The target was an Immunity protein 30 domain-containing protein from Bacteroidota.

Target sequence: MDIETLVQRLNAINPNDESLYEVDAIIALLNNLDVHEAKKAIEPLLKIFERLDEGHYDGVLWSIIHGIEGLKEYEDDLIVSVNRCPNEYNLLMINRILNSGQRTFKSTDYLSLLQDLHRDNKLSPYLKGEIGDYIDRHS

Starting minibinder sequence: SVERLDRKLSYILKAMEYALEDGVDPRHNKKQFDQLKAGAKTPAEKEAVAKYEAPVEAYAELGEQQ

Structure prediction before any mutation:
């Protein structure tokens, strides 16, 4: 199955219903592709998080986190995703990068990014609470 | 199905473990577990839930201590 078909399947996932569980099979198929082709799935995978209702928790979402991290070279896409639509999971991925000891990527300082988001009045109190916890952990 | 329920339960346990490793409160995954437990009707479903109960409770307790 080619990367274009897999991307179309990822874009069709509604993470708020049972179609989310298709993601494991899609990630397994990505592992059979050339790595440079498979990296084209990073943005579609991140966009699944961007469609997720706030406070929706499902263990299969960790397959997405690990899938993106395993593809490597995801930091540019992650930063774009966070700036476009900060959410519980892309922010969790920022926290995971900080936990690993990486403080910056190119011109982005991750702690500064979180601090800017924390000051953003458009974000929900729930999400700002999560961001505040991450800031406290790495300050 | 019991197989689908077991898969959901195993994902919850994995998610709680990962949350604790990252310093994140696993309380929402505990809430998901409690909902699945309340919905388990048949003996097979209750047995599937019981298999995960001890580790889920242990992880929830660790999250409260953070």
């Amino acid at each position: 199955m080619d990367i274009e078909t897999l991307v179309q399947r990822l874009n069709a996932i509604n993470p708020n219903d049972e179609s989310l569980y298709e993601v494991d099979a899609i990630i397994a198929l990505l592992n059979n592709l050339d790595v440079h082709e498979a990296k084209k799935a990073i943005e579609p995978l991140l966009k699944i998080f961007e469609r997720l209702d706030e406070g929706h928790y499902d263990g299969v979402l960790w397959s997405i986190i690990h899938g993106i991290e395993g593809l490597k070279e995801y930091e540019d896409d992650l930063i774009v995703s966070v700036n476009r639509c900060p959410n519980e999971y892309n922010l969790l991925m920022i926290n995971r990068i900080l936990n690993s000891g990486q403080r910056t990527f190119k011109s982005t300082d991750y702690l500064s990014l979180l601090q800017d988001l924390h000051r953003d009045n458009k974000l929900s109190p729930y999400l700002k609470g999560e961001i505040g916890d991450y800031i406290d952990r790495h300050s | 199905s019991v197989e689908r329920l077991d898969r959901k339960l195993s994902y919850i346990l994995k998610a709680m473990e990962y949350a604790l490793e990252d310093g994140v409160d696993p309380r929402h995954n505990k809430k998901q577990f409690d909902q699945l437990k309340a919905g388990a009707k048949t003996p097979a479903e209750k047995e599937a839930v019981a298999k995960y109960e001890a580790p889920v409770e242990a992880y929830a307790e660790l999250g409260e201590q953070q």

Nothing was measured in a laboratory: every structure and outcome was a computational prediction.

## Variant 1: Y18H

The substitution Y18H was evaluated, and the binder was predicted to bind more weakly than the starting design, which remained the template. In helix 1, binder Y18 had rested against target W62 and H66. With histidine, no reliable binding arrangement emerged, perhaps because the smaller, more polar ring covered these aromatic residues less well.

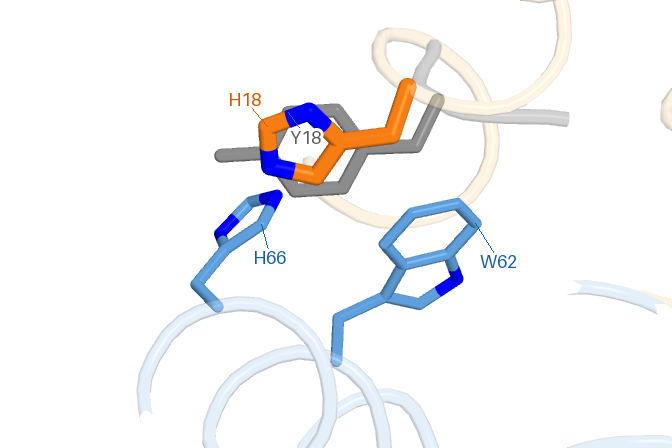
Y18H is shown beside target W62 and H66, with the old side chain gray, the new one orange and target residues blue. Each close-up shows one of several predicted models, with close polar atoms joined by dashes; the text follows the consensus of the predictions, so the two can differ.

## Variant 2: A15Y

For A15Y, the result was a loss of predicted binding relative to the template. Binder A15, in helix 1, had only grazed target G59 and W62. The variant could not be placed with confidence, suggesting too little room for a tyrosine ring.

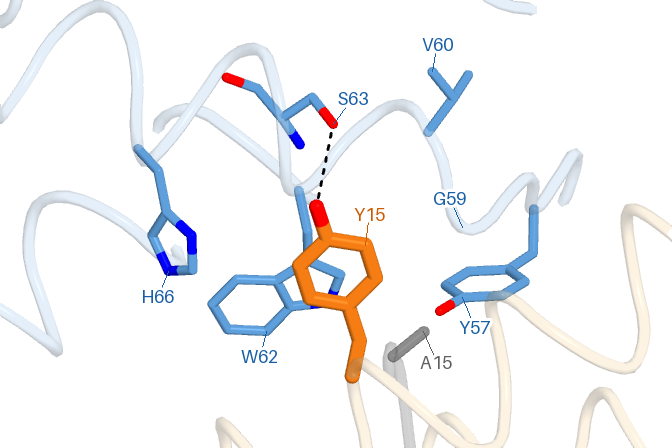
A15Y is shown with target Y57, G59, V60, W62, S63 and H66.

## Variant 3: H28F

With H28F, predicted affinity was lowered relative to the template. Binder H28, in helix 2, had lain against target Y57 and hydrogen-bonded to target Y126. Phenylalanine offered a ring without polar atoms, so the missing bond may have mattered, although the modelled complex was too uncertain to show this.

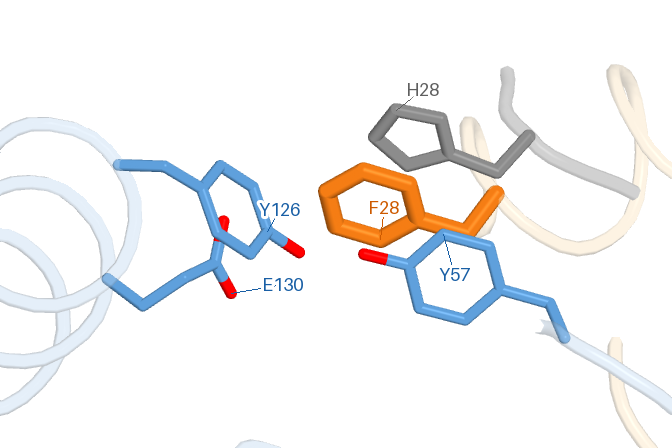
H28F is shown with target Y57, Y126 and E130.

## Variant 4: K8A

The computed affinity of the K8A variant came out behind that of the template. From helix 1, binder K8 had formed a salt bridge with target E18 and leaned on target Y21. No dependable complex was obtained with alanine, which presumably lacked both the charge and the reach for these roles.

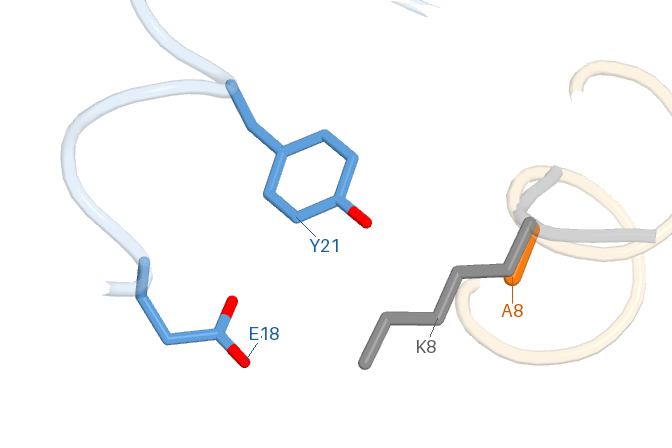
K8A is shown with target E18 and Y21.

## Variant 5: Y11F

When Y11F was evaluated, the binder was predicted to bind about as strongly as the template. Binder Y11, in helix 1, had covered target Y21, G59 and V60 and hydrogen-bonded to target D24. Phenylalanine lost the bond but lay against all four residues, implying that packing mattered more than the hydroxyl group. The template kept its tyrosine.

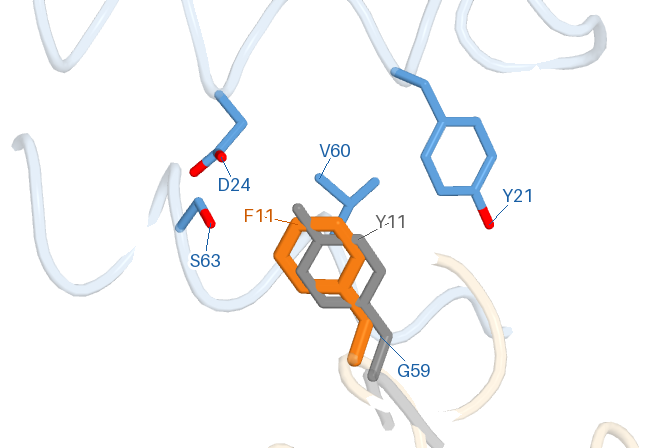
Y11F is shown with target Y21, D24, G59, V60 and S63.

## Variant 6: E21L

For E21L, the predicted result was approximate parity with the template. Neither glutamate nor leucine at this helix 1 position made lasting contact with the target, which probably explained why removing a charge mattered so little. The substitution was not carried forward.

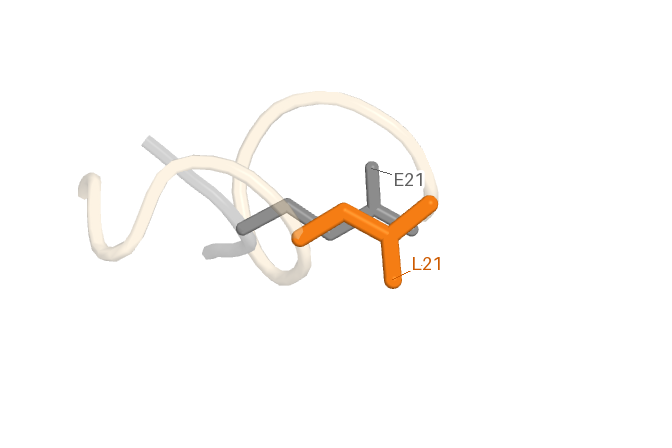
E21L is shown with no target residue near enough to be drawn.

## Variant 7: A15R

With A15R, expected affinity fell below that of the template. A long, charged side chain replaced the methyl group beside target G59 and W62, and the binder's placement became uncertain. As with tyrosine, added bulk was a plausible cause.

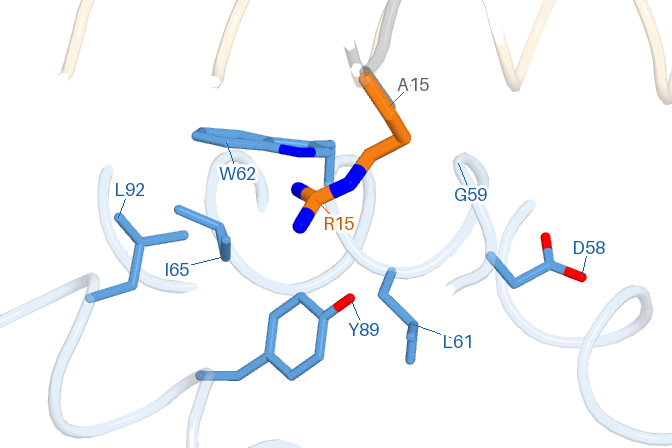
A15R, superimposed on the earlier design's pose, is shown with target D58, G59, L61, W62, I65, Y89 and L92.

## Variant 8: R7V and D22Q

Set against the template, the variant combining R7V and D22Q came out behind in predicted affinity. In helix 1, binder R7 had only brushed target Y21, whereas binder D22 had lain against target R96 in a salt bridge. Neutral glutamine could not preserve that charge pairing, but with two substitutions and no trustworthy complex, the loss could not be assigned to either.

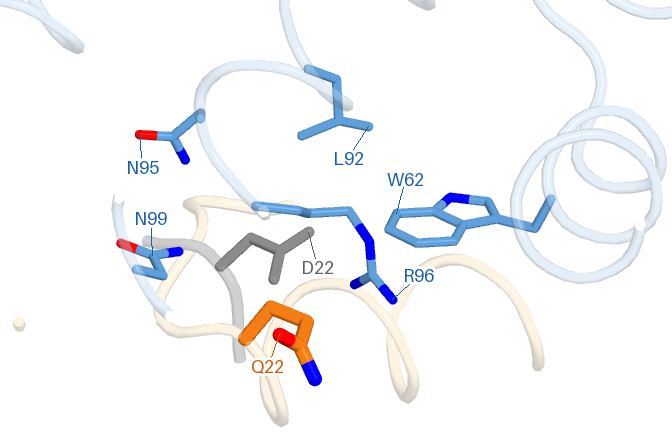
D22Q is shown with target W62, L92, N95, R96 and N99.

## Variant 9: H28Y

On evaluation, the H28Y binder was predicted to bind more weakly than the template. Histidine's contacts with target Y57 and Y126 gave way to an uncertain arrangement. Since tyrosine could form hydrogen bonds yet lost ground as phenylalanine had, the shape of a six-membered ring may have suited this site poorly.

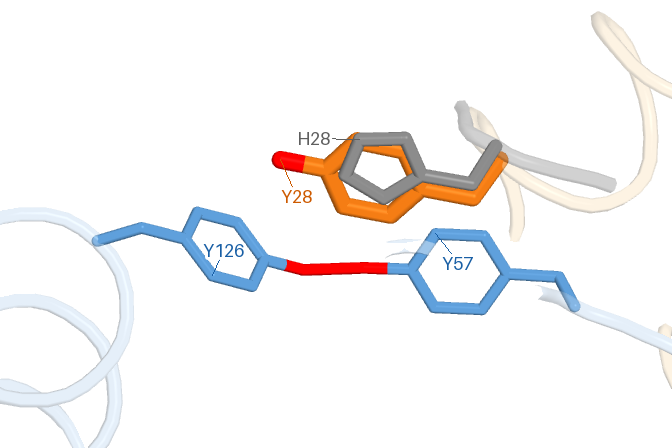
H28Y is shown with target Y57 and Y126.

## Variant 10: A19M

For A19M, the result was a large gain in predicted binding over the template. Binder A19, in helix 1, had scarcely reached target W62, while methionine settled against both W62 and L92 of the target. Its flexible, nonpolar chain probably covered a hydrophobic patch that alanine had left open. Binder R7 also gained a salt bridge with target D24, and this variant became the template.

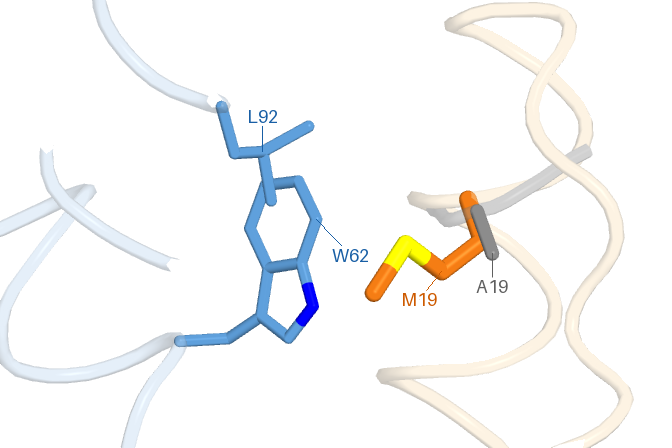
A19M is shown with target W62 and L92.

## Variant 11: Y11A and K51S

With Y11A and K51S together, predicted affinity dropped far below that of the template, and no reliable complex emerged. Binder Y11 had engaged target Y21, D24, G59 and V60, whereas binder K51, in helix 3, had made no persistent contact. Lost packing at position 11 was the likelier cause, although neither substitution was tried alone.

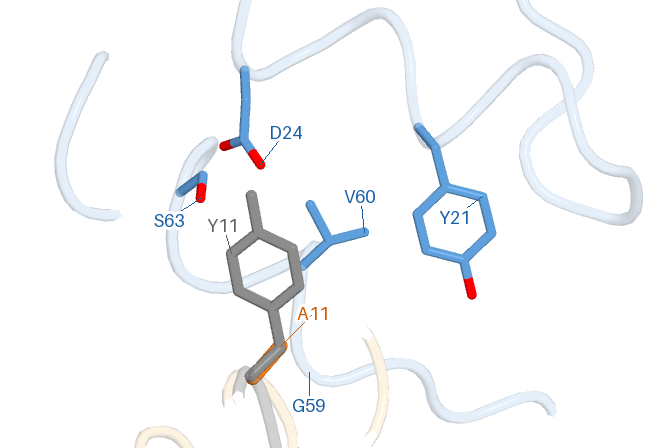
Y11A is shown with target Y21, D24, G59, V60 and S63.

## Variant 12: A15M

The modelled affinity of the A15M variant came out far behind that of the template. Binder A15 by then sat against target W62, and with methionine the binder could not be positioned reliably. Aromatic, charged and flexible nonpolar replacements had all lost ground, pointing to size as the constraint.

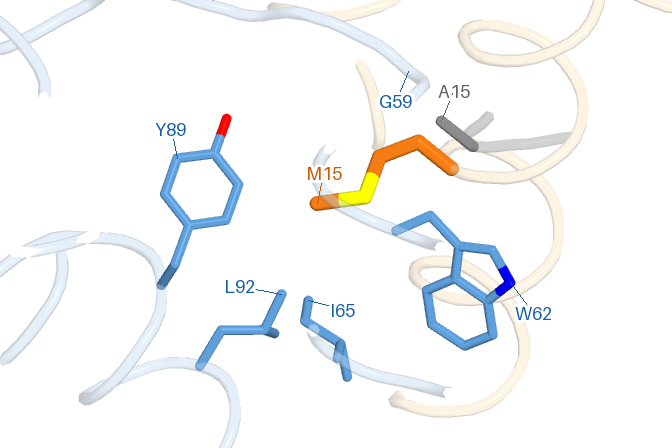
A15M is shown with target G59, W62, I65, Y89 and L92.

## Variant 13: Y11K and I12H

Y11K and I12H were evaluated together, and the binder was predicted to bind about as strongly as the template. Binder K11 kept the packing against target G59 and V60, lost that against target Y21, and formed a salt bridge with target D24. Next along helix 1, histidine only skimmed target G59, as isoleucine had.

Elsewhere, binder R7 lost its bridge to target D24, and binder M19 its contact with target L92. Gains and losses may have cancelled, and neither substitution was retained.

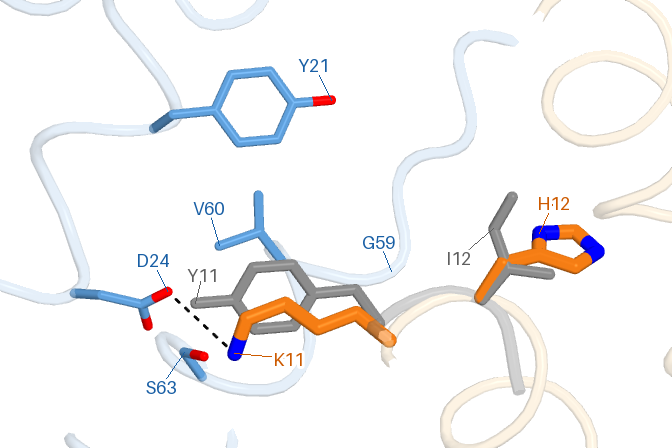
Y11K and I12H are shown with target Y21, D24, G59, V60 and S63.

## Variant 14: Y18R

For Y18R, the result was a large loss of predicted binding relative to the template. The tyrosine ring that had met target W62 and H66 was gone, and no convincing complex was found. Together with Y18H, this suggested a preference for a large, uncharged aromatic side chain.

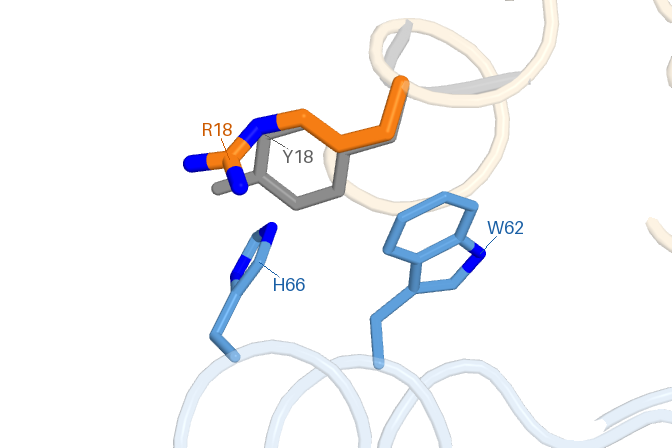
Y18R, superimposed on the earlier design's pose, is shown with target W62 and H66.

## Variant 15: S10E

With S10E, predicted affinity was raised relative to the template. Neither residue at this helix 1 position contacted the target consistently. Binder Q32 gained a hydrogen bond to the backbone of target G59, while binder R7 lost its salt bridge with target D24. These shifts did not clearly explain the gain. The variant, carrying A19M and S10E, became the template.

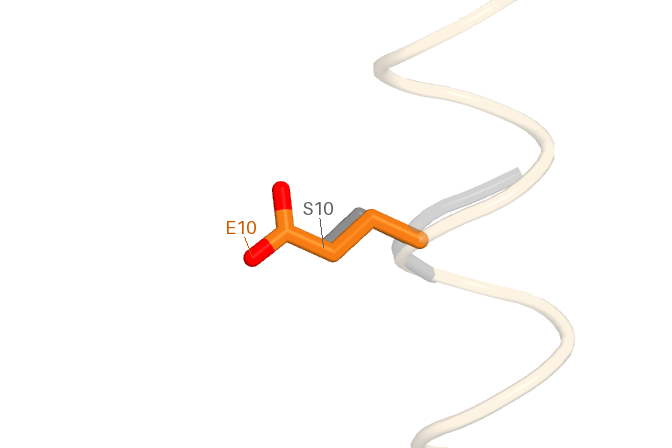
S10E is shown with no target residue near enough to be drawn.

## Variant 16: M19Y and H28R

The variant combining M19Y and H28R came out ahead of the template in computed affinity. Binder Y19 preserved methionine's packing against target W62 and L92 and added a hydrogen bond to target Y89. Binder R28 stayed against target Y57, exchanging histidine's contacts with target Y126 for a salt bridge with target E130. Binder Q32 also gained a hydrogen bond to target Y21.

Each new side chain thus paired packing with a new polar contact, but their contributions could not be separated. Both were kept.

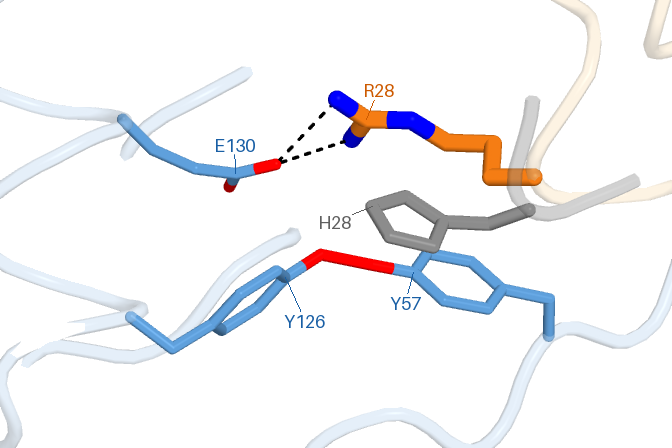
H28R is shown with target Y57, Y126 and E130.

## The resulting design

The best design carried S10E, A19Y and H28R. It was predicted to bind far better than the starting design, with a confidently modelled interface.

Final sequence: SVERLDRKLEYILKAMEYYLEDGVDPRRNKKQFDQLKAGAKTPAEKEAVAKYEAPVEAYAELGEQQ

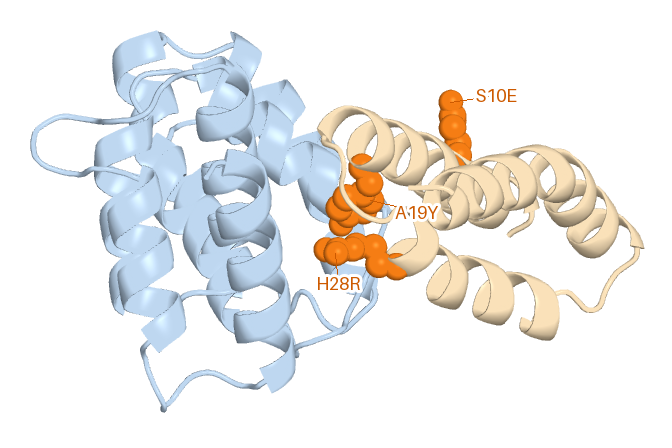
The whole final complex is shown with the target pale blue, the binder pale orange and the side chains that differ from the start as orange spheres.

The predictions favored an interface carried mainly by binder helix 1, with three positions gathered around target W62. Position 15 was best left as a small alanine, and position 18 as a tyrosine that also met target H66. Position 19 benefited from a larger, mostly nonpolar side chain, methionine or tyrosine, reaching target L92. Binder position 11 appeared to need enough length to cover target G59 and V60, supplied by tyrosine, phenylalanine or, alongside I12H, lysine.

Around this core, the favored design matched the target's charges: binder R4 and K8 with target E18, binder D22 with target R96 and, less consistently, binder R7 with target D24. From helix 2, binder Q32 supplied hydrogen bonds, while position 28 suited histidine or, alongside Y19, arginine, each resting on target Y57 and reaching a polar partner. Glutamate was favored at binder position 10 without a clear structural reason.

The predictions argued against bulk at binder position 15, histidine or arginine at 18, phenylalanine or tyrosine at 28, and alanine at 8. On the weaker evidence of paired substitutions, they also discouraged trimming position 11 to alanine or removing the negative charge at 22.